An aspartate sits in a loop of the target, between an arginine and a serine, and faces a nanobody (VHH) across a charged patch made mostly of loops. The target is a DUF4097 family beta strand repeat-containing protein from Streptomyces, possibly just one domain of it.

Target sequence: MNVEVLVPRTVAVDLRTSGGDVTETFTVTPDRAEGRTSGGDVKIHVPRDSYAVEASTSGGTRKVKVPTDDRSPHRITAHTQGGDVTVAS

Starting nanobody: QVQLQESGGGLVQAGGSLRLSCAASGSISRFHRMDWDRQAPGKQRELVATIYHSGATYYADSVKGRFTISRDNAKNTVYLQMNSLKPEDTAVYYCNAKKADDNGKYTDYWGQGTQVTVSS

All structures and outcomes here come from computational prediction, and real binding may differ. Residues are numbered sequentially along each chain, not by an antibody scheme, and mutations are always in the nanobody.

## Mutant 1: R33G/A56I

R33 in CDR1 forms a salt bridge with target D69, though it also lies near the positive target R71. A56 in CDR2 grazes target P73 and H74. The pair is predicted to be severely damaging, leaving no reliable pose. Losing the bridge or crowding position 56 could each be responsible.

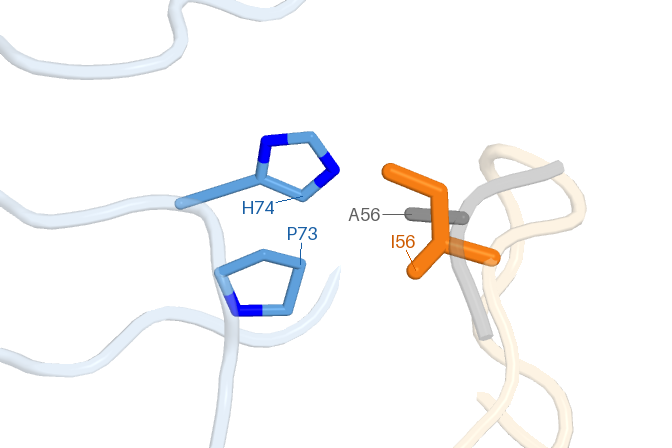
A56I beside target P73 and H74, with the old side chain gray, the new one orange and target residues blue. These views use one predicted model apiece and draw its polar contacts as dashes; the text counts only contacts that most of the models share.

## Mutant 2: A56S/Y58N

A56 again sits at the edge of target P73 and H74, while Y58, also in CDR2, packs against target R71. The changes are predicted to be harmless, but no advance, so neither is kept. S56 hydrogen-bonds to H74, and N58 rests on R71 and bonds to its backbone. Extra hydrogen bonds need not pay, perhaps because water already satisfies these groups.

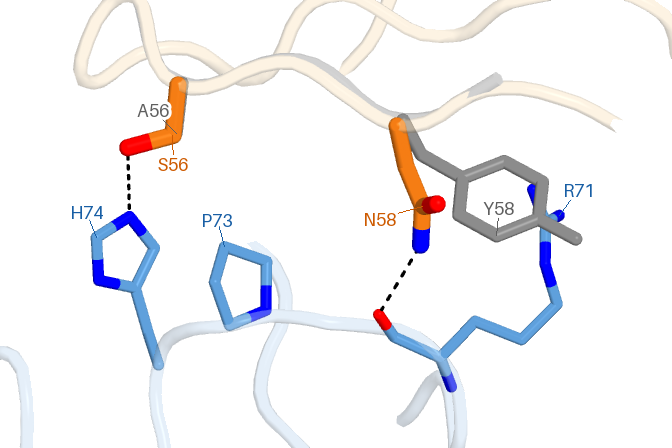
Y58N and A56S with target R71, P73 and H74.

## Mutant 3: R30A/Y52G

R30 in CDR1 only brushes target R48. Y52 in CDR2 lies against target S50, D69, S72 and P73 and hydrogen-bonds to D69. This is a far poorer predicted binder, with no dependable placement. I suspect the missing tyrosine, whose ring spans two target loops, although the mutations are not separated.

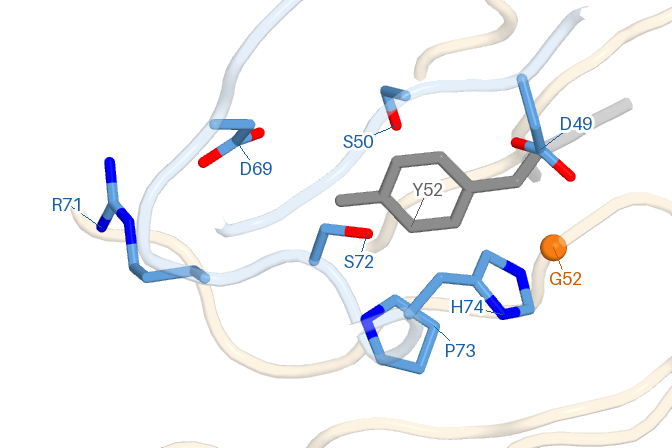
Y52G among target D49, S50, D69, S72 and P73.

## Mutant 4: R30L/Y58L

Leucines replace R30, marginally in contact with target R48, and Y58, which leans on target R71. This is predicted to be advantageous and becomes the best design so far. Both leucines keep their predecessors' contacts, while framework L47 loses its packing on R71. The contacts don't explain the gain, though removing a positive charge near R48 may help.

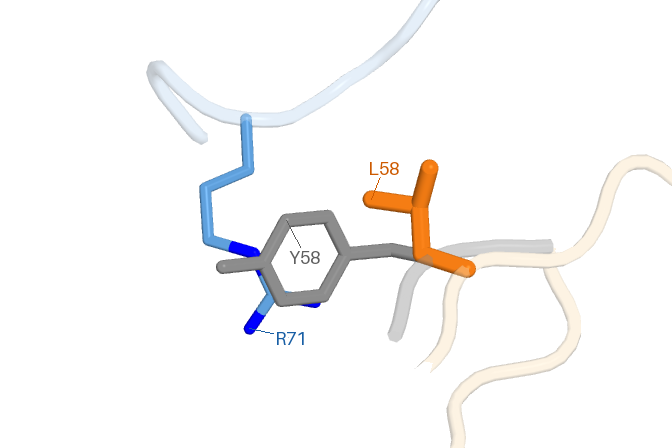
Y58L against target R71.

## Mutant 5: S54T/G104T

S54 in CDR2 nestles against target T29 and H74, hydrogen-bonding to H74 and, through its backbone, to target D49. G104 in CDR3 skims target K65, V66 and P67. The threonines are predicted to be very harmful, and no convincing complex forms. Either site may lack room for a branched side chain.

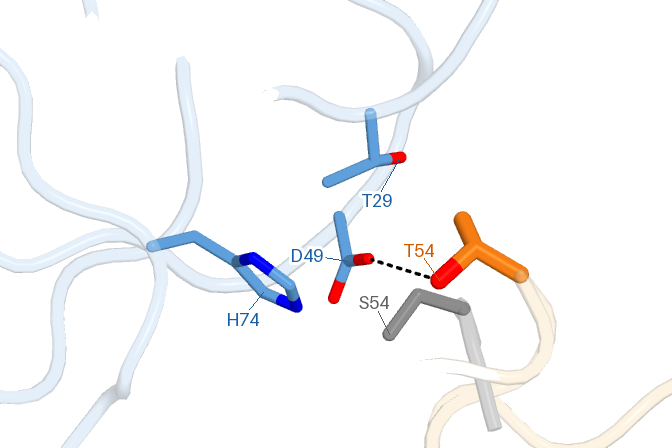
S54T with target T29, D49 and H74.

## Mutant 6: S54A

This removes only the hydroxyl from the serine lying by target T29, D49 and H74. It is predicted to be tolerated, without benefit, and serine stays. A54 loses the H74 contacts but keeps the T29 packing and the backbone bond to D49, while nanobody A56 settles on target P73. Small size seems to matter more here than the hydroxyl.

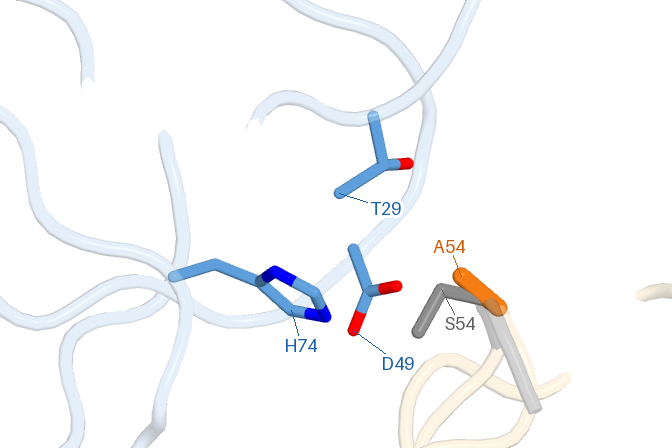
S54A with target T29, D49 and H74.

## Mutant 7: L30D/A56T

L30 makes only glancing contact with target R48, as A56 does with target P73 and H74. The result is a poorer predicted binder. D30 bonds to R48 through its backbone, without a salt bridge, and T56 packs against P73 and bonds to H74. Nanobody S54 gains a bond to target D49 but stops packing on H74, so the new contacts may come at a neighbor's expense.

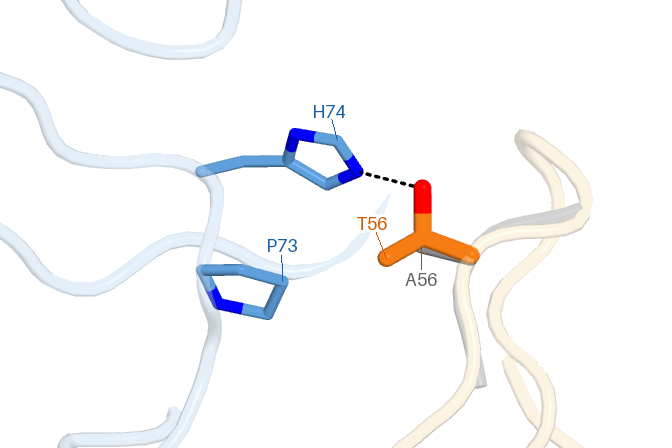
A56T beside target P73 and H74.

## Mutant 8: A56S/Y106Q

A56 lies at the fringe of target P73 and H74, and Y106 in CDR3 hydrogen-bonds to target S50 and packs against P67. The combination is predicted to be helpful, and both mutations are carried forward. S56 bonds to H74, whereas Q106 merely brushes P67. At target R48, nanobody S29 regains a backbone bond and H32 loses its packing. The tyrosine is evidently dispensable, but neither mutation can take sole credit.

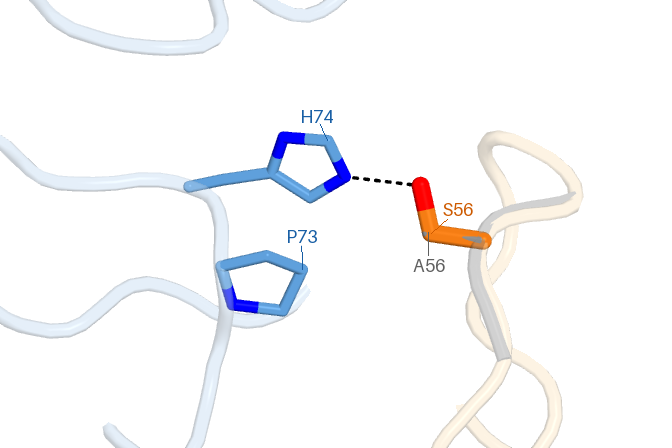
A56S beside target P73 and H74.

## Mutant 9: F31E/N103E

F31 in CDR1 grazes target R48, and N103 in CDR3 grazes target V64 and K65. The glutamates are predicted to be harmful. E103 stays peripheral, while E31 packs against R48 and forms a salt bridge with it. However, nanobody S29 and H53 lose their bonds to R48, and H53 its packing there too. The bridge may displace better interactions than it supplies.

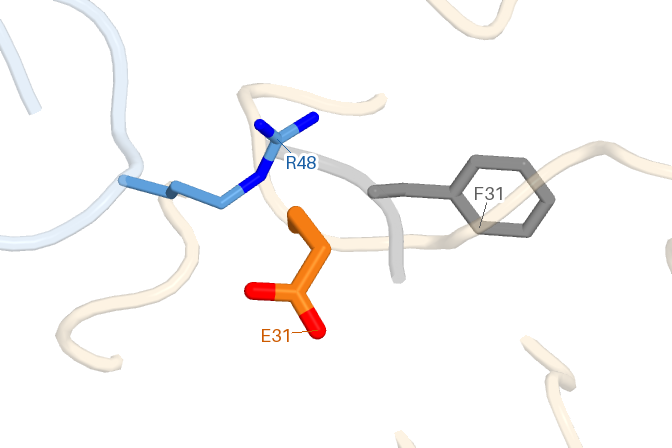
F31E next to target R48.

## Mutant 10: H32R/Q106R

H32 in CDR1 packs against target D49 and P67, and Q106 just reaches P67. With arginine at both, the mutant is a much poorer predicted binder and has no trustworthy pose. Long, positive side chains may fit badly on a surface that already carries target R48, K65 and R71.

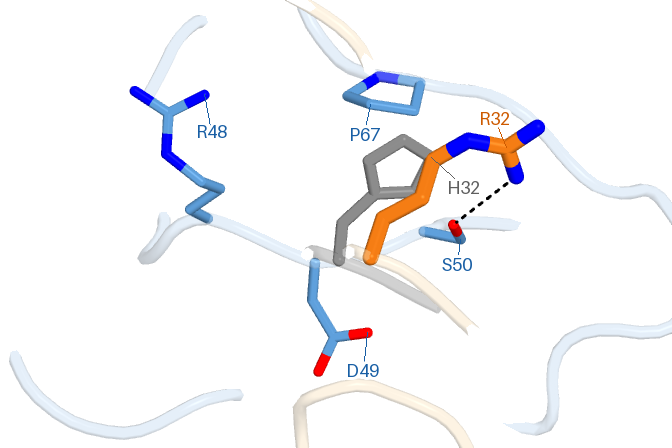
H32R with target R48, D49, S50 and P67.

## Mutant 11: S54F

Phenylalanine replaces the serine tucked against target T29, D49 and H74. This single mutation is predicted to be severely damaging, and the nanobody no longer docks reliably. Since alanine is tolerated, the likely problem is the ring's bulk and not the lost hydroxyl.

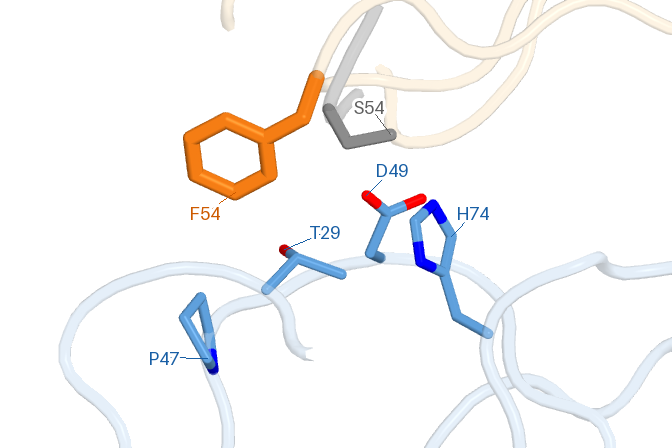
S54F with target T29, P47, D49 and H74.

## Mutant 12: F31I/R33Y

F31 lightly touches target R48, and R33 pairs with target D69. The changes are predicted to be very harmful, although a pose survives. I31 makes no consistent contact, and Y33 lies on target S50, with the salt bridge gone. Nanobody Y52 shifts its packing from D69 to target D49, and G104 loses a backbone bond to target K65. As with mutant 1, this suggests that R33 helps hold the interface in register.

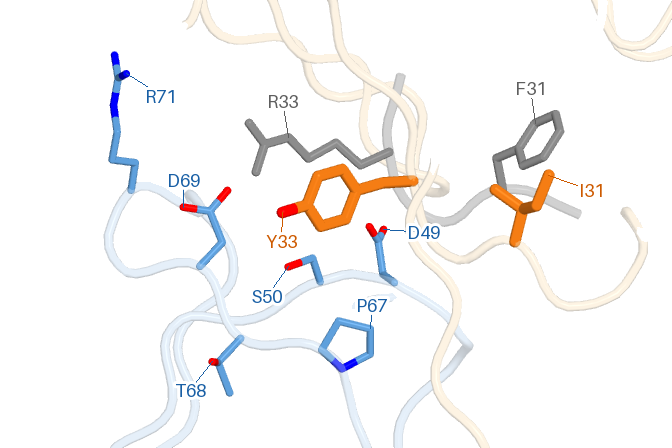
R33Y and F31I near target D49, S50, P67, D69 and R71.

## Mutant 13: Y52D/G104W

Y52 covers target S50, D69, S72 and P73, and G104 bonds backbone to backbone with target K65. This mutant is a far poorer predicted binder, without a credible pose. Aspartate would remove the ring and put negative charge near target D49 and D69, while tryptophan could obstruct the close backbone approach. Either might suffice.

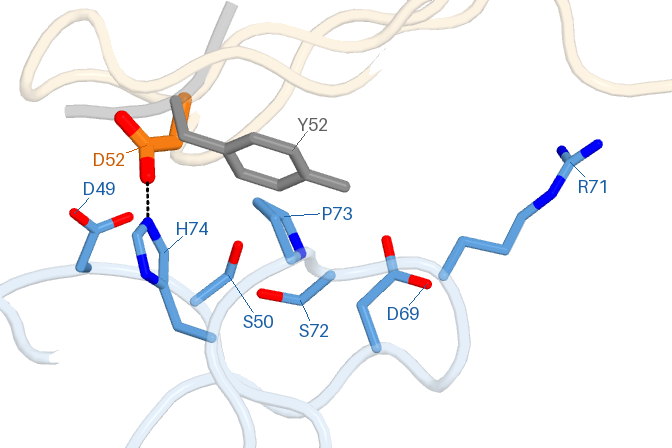
Y52D among target D49, S50, D69, S72 and P73.

## Mutant 14: S29D

S29 in CDR1 holds target R48 through a backbone hydrogen bond. Aspartate here is predicted to be advantageous, giving a new best design so far. D29 keeps that bond and adds a salt bridge to R48, and nanobody L30 gains a backbone bond to the same arginine. Unlike E31, this acid appears to reach R48 without disturbing its other partners.

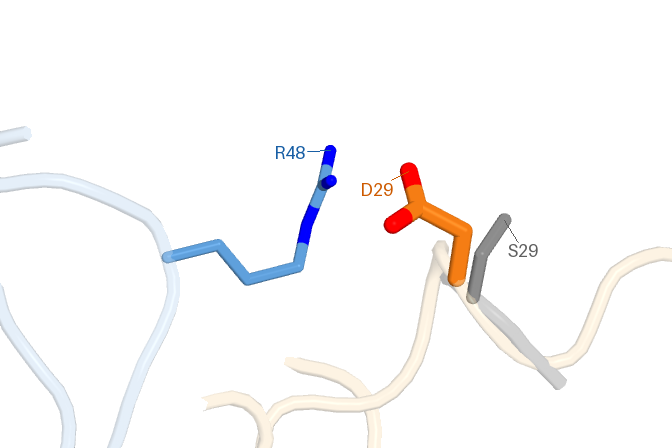
S29D next to target R48.

## Mutant 15: H32Y/S54T

H32 rests on target D49 and P67 and now hydrogen-bonds to target S50, while S54 sits by target T29, D49 and H74. The pair is predicted to be highly damaging, with no settled pose. Both side chains grow in places that look snug. S54T also appears in mutant 5, which makes it a suspect, but it is never tested alone.

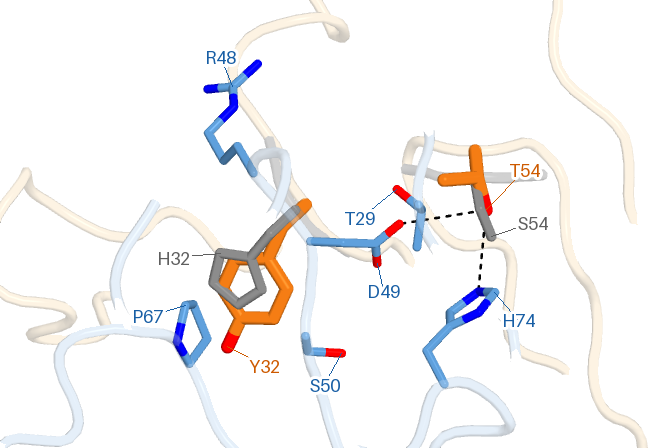
H32Y and S54T with target T29, D49, S50, P67 and H74.

## Mutant 16: L58Y/N103D

L58 packs against target R71, and N103 skims target V64 and K65. This one is a poorer predicted binder. The restored tyrosine still packs on R71, and D103 grazes K65 without a salt bridge. Nanobody L30 and G104 lose their backbone bonds to target R48 and K65, hinting at a less favorable seating that either mutation could cause.

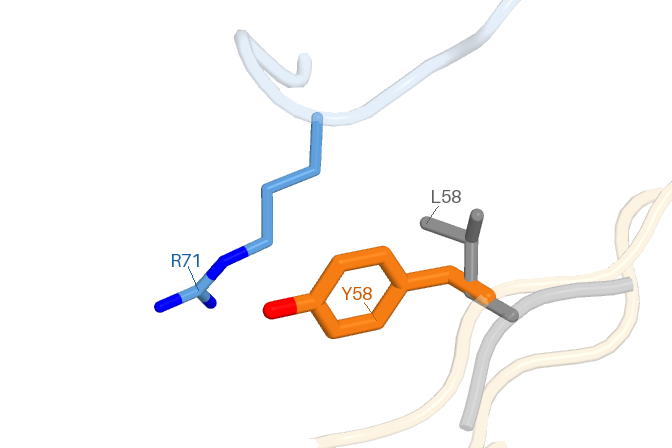
L58Y against target R71.

## Mutant 17: L30V

L30 bonds to target R48 through its backbone. Valine is predicted to be tolerated, with no real change, so leucine stays. V30 only brushes R48, suggesting that the lost bond contributes little.

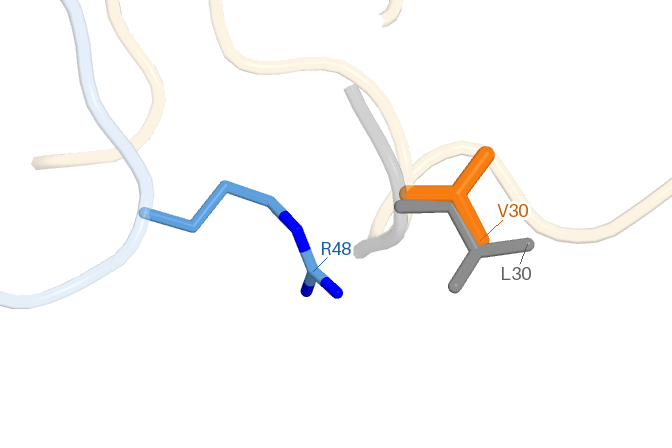
L30V next to target R48.

## The resulting design

The best design overall is mutant 14, carrying S29D/R30L/A56S/Y58L/Y106Q. It is a far better predicted binder than the starting nanobody, though its modelled interface is only moderately certain.

Final nanobody: QVQLQESGGGLVQAGGSLRLSCAASGSIDLFHRMDWDRQAPGKQRELVATIYHSGSTLYADSVKGRFTISRDNAKNTVYLQMNSLKPEDTAVYYCNAKKADDNGKQTDYWGQGTQVTVSS

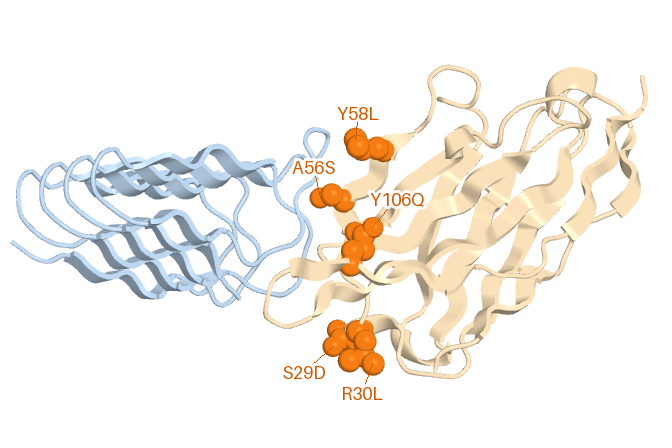
The whole final complex, with the target pale blue, the nanobody pale orange and side chains that differ from the start as orange spheres.

## What this target wants

The predictions favor a nanobody with an acid at position 29 for target R48, an arginine at 33 for target D69, and a tyrosine at 52 spanning the target loops. H32 and H53 pack around target D49 and seem worth preserving, though H53 is untested. Position 54 should be small, serine or alanine, and glycine at 104 suits a backbone contact with target K65. At the margins, the predictions accept leucine or valine at 30, serine at 56, leucine at 58 and glutamine at 106.

They disfavor bulk at 54 and, judging only from paired mutations, larger residues at 32 and 104, loss of R33 or Y52, and acids at 30, 31 or 103. A new salt bridge or hydrogen bond seems most useful when the surrounding contacts survive it.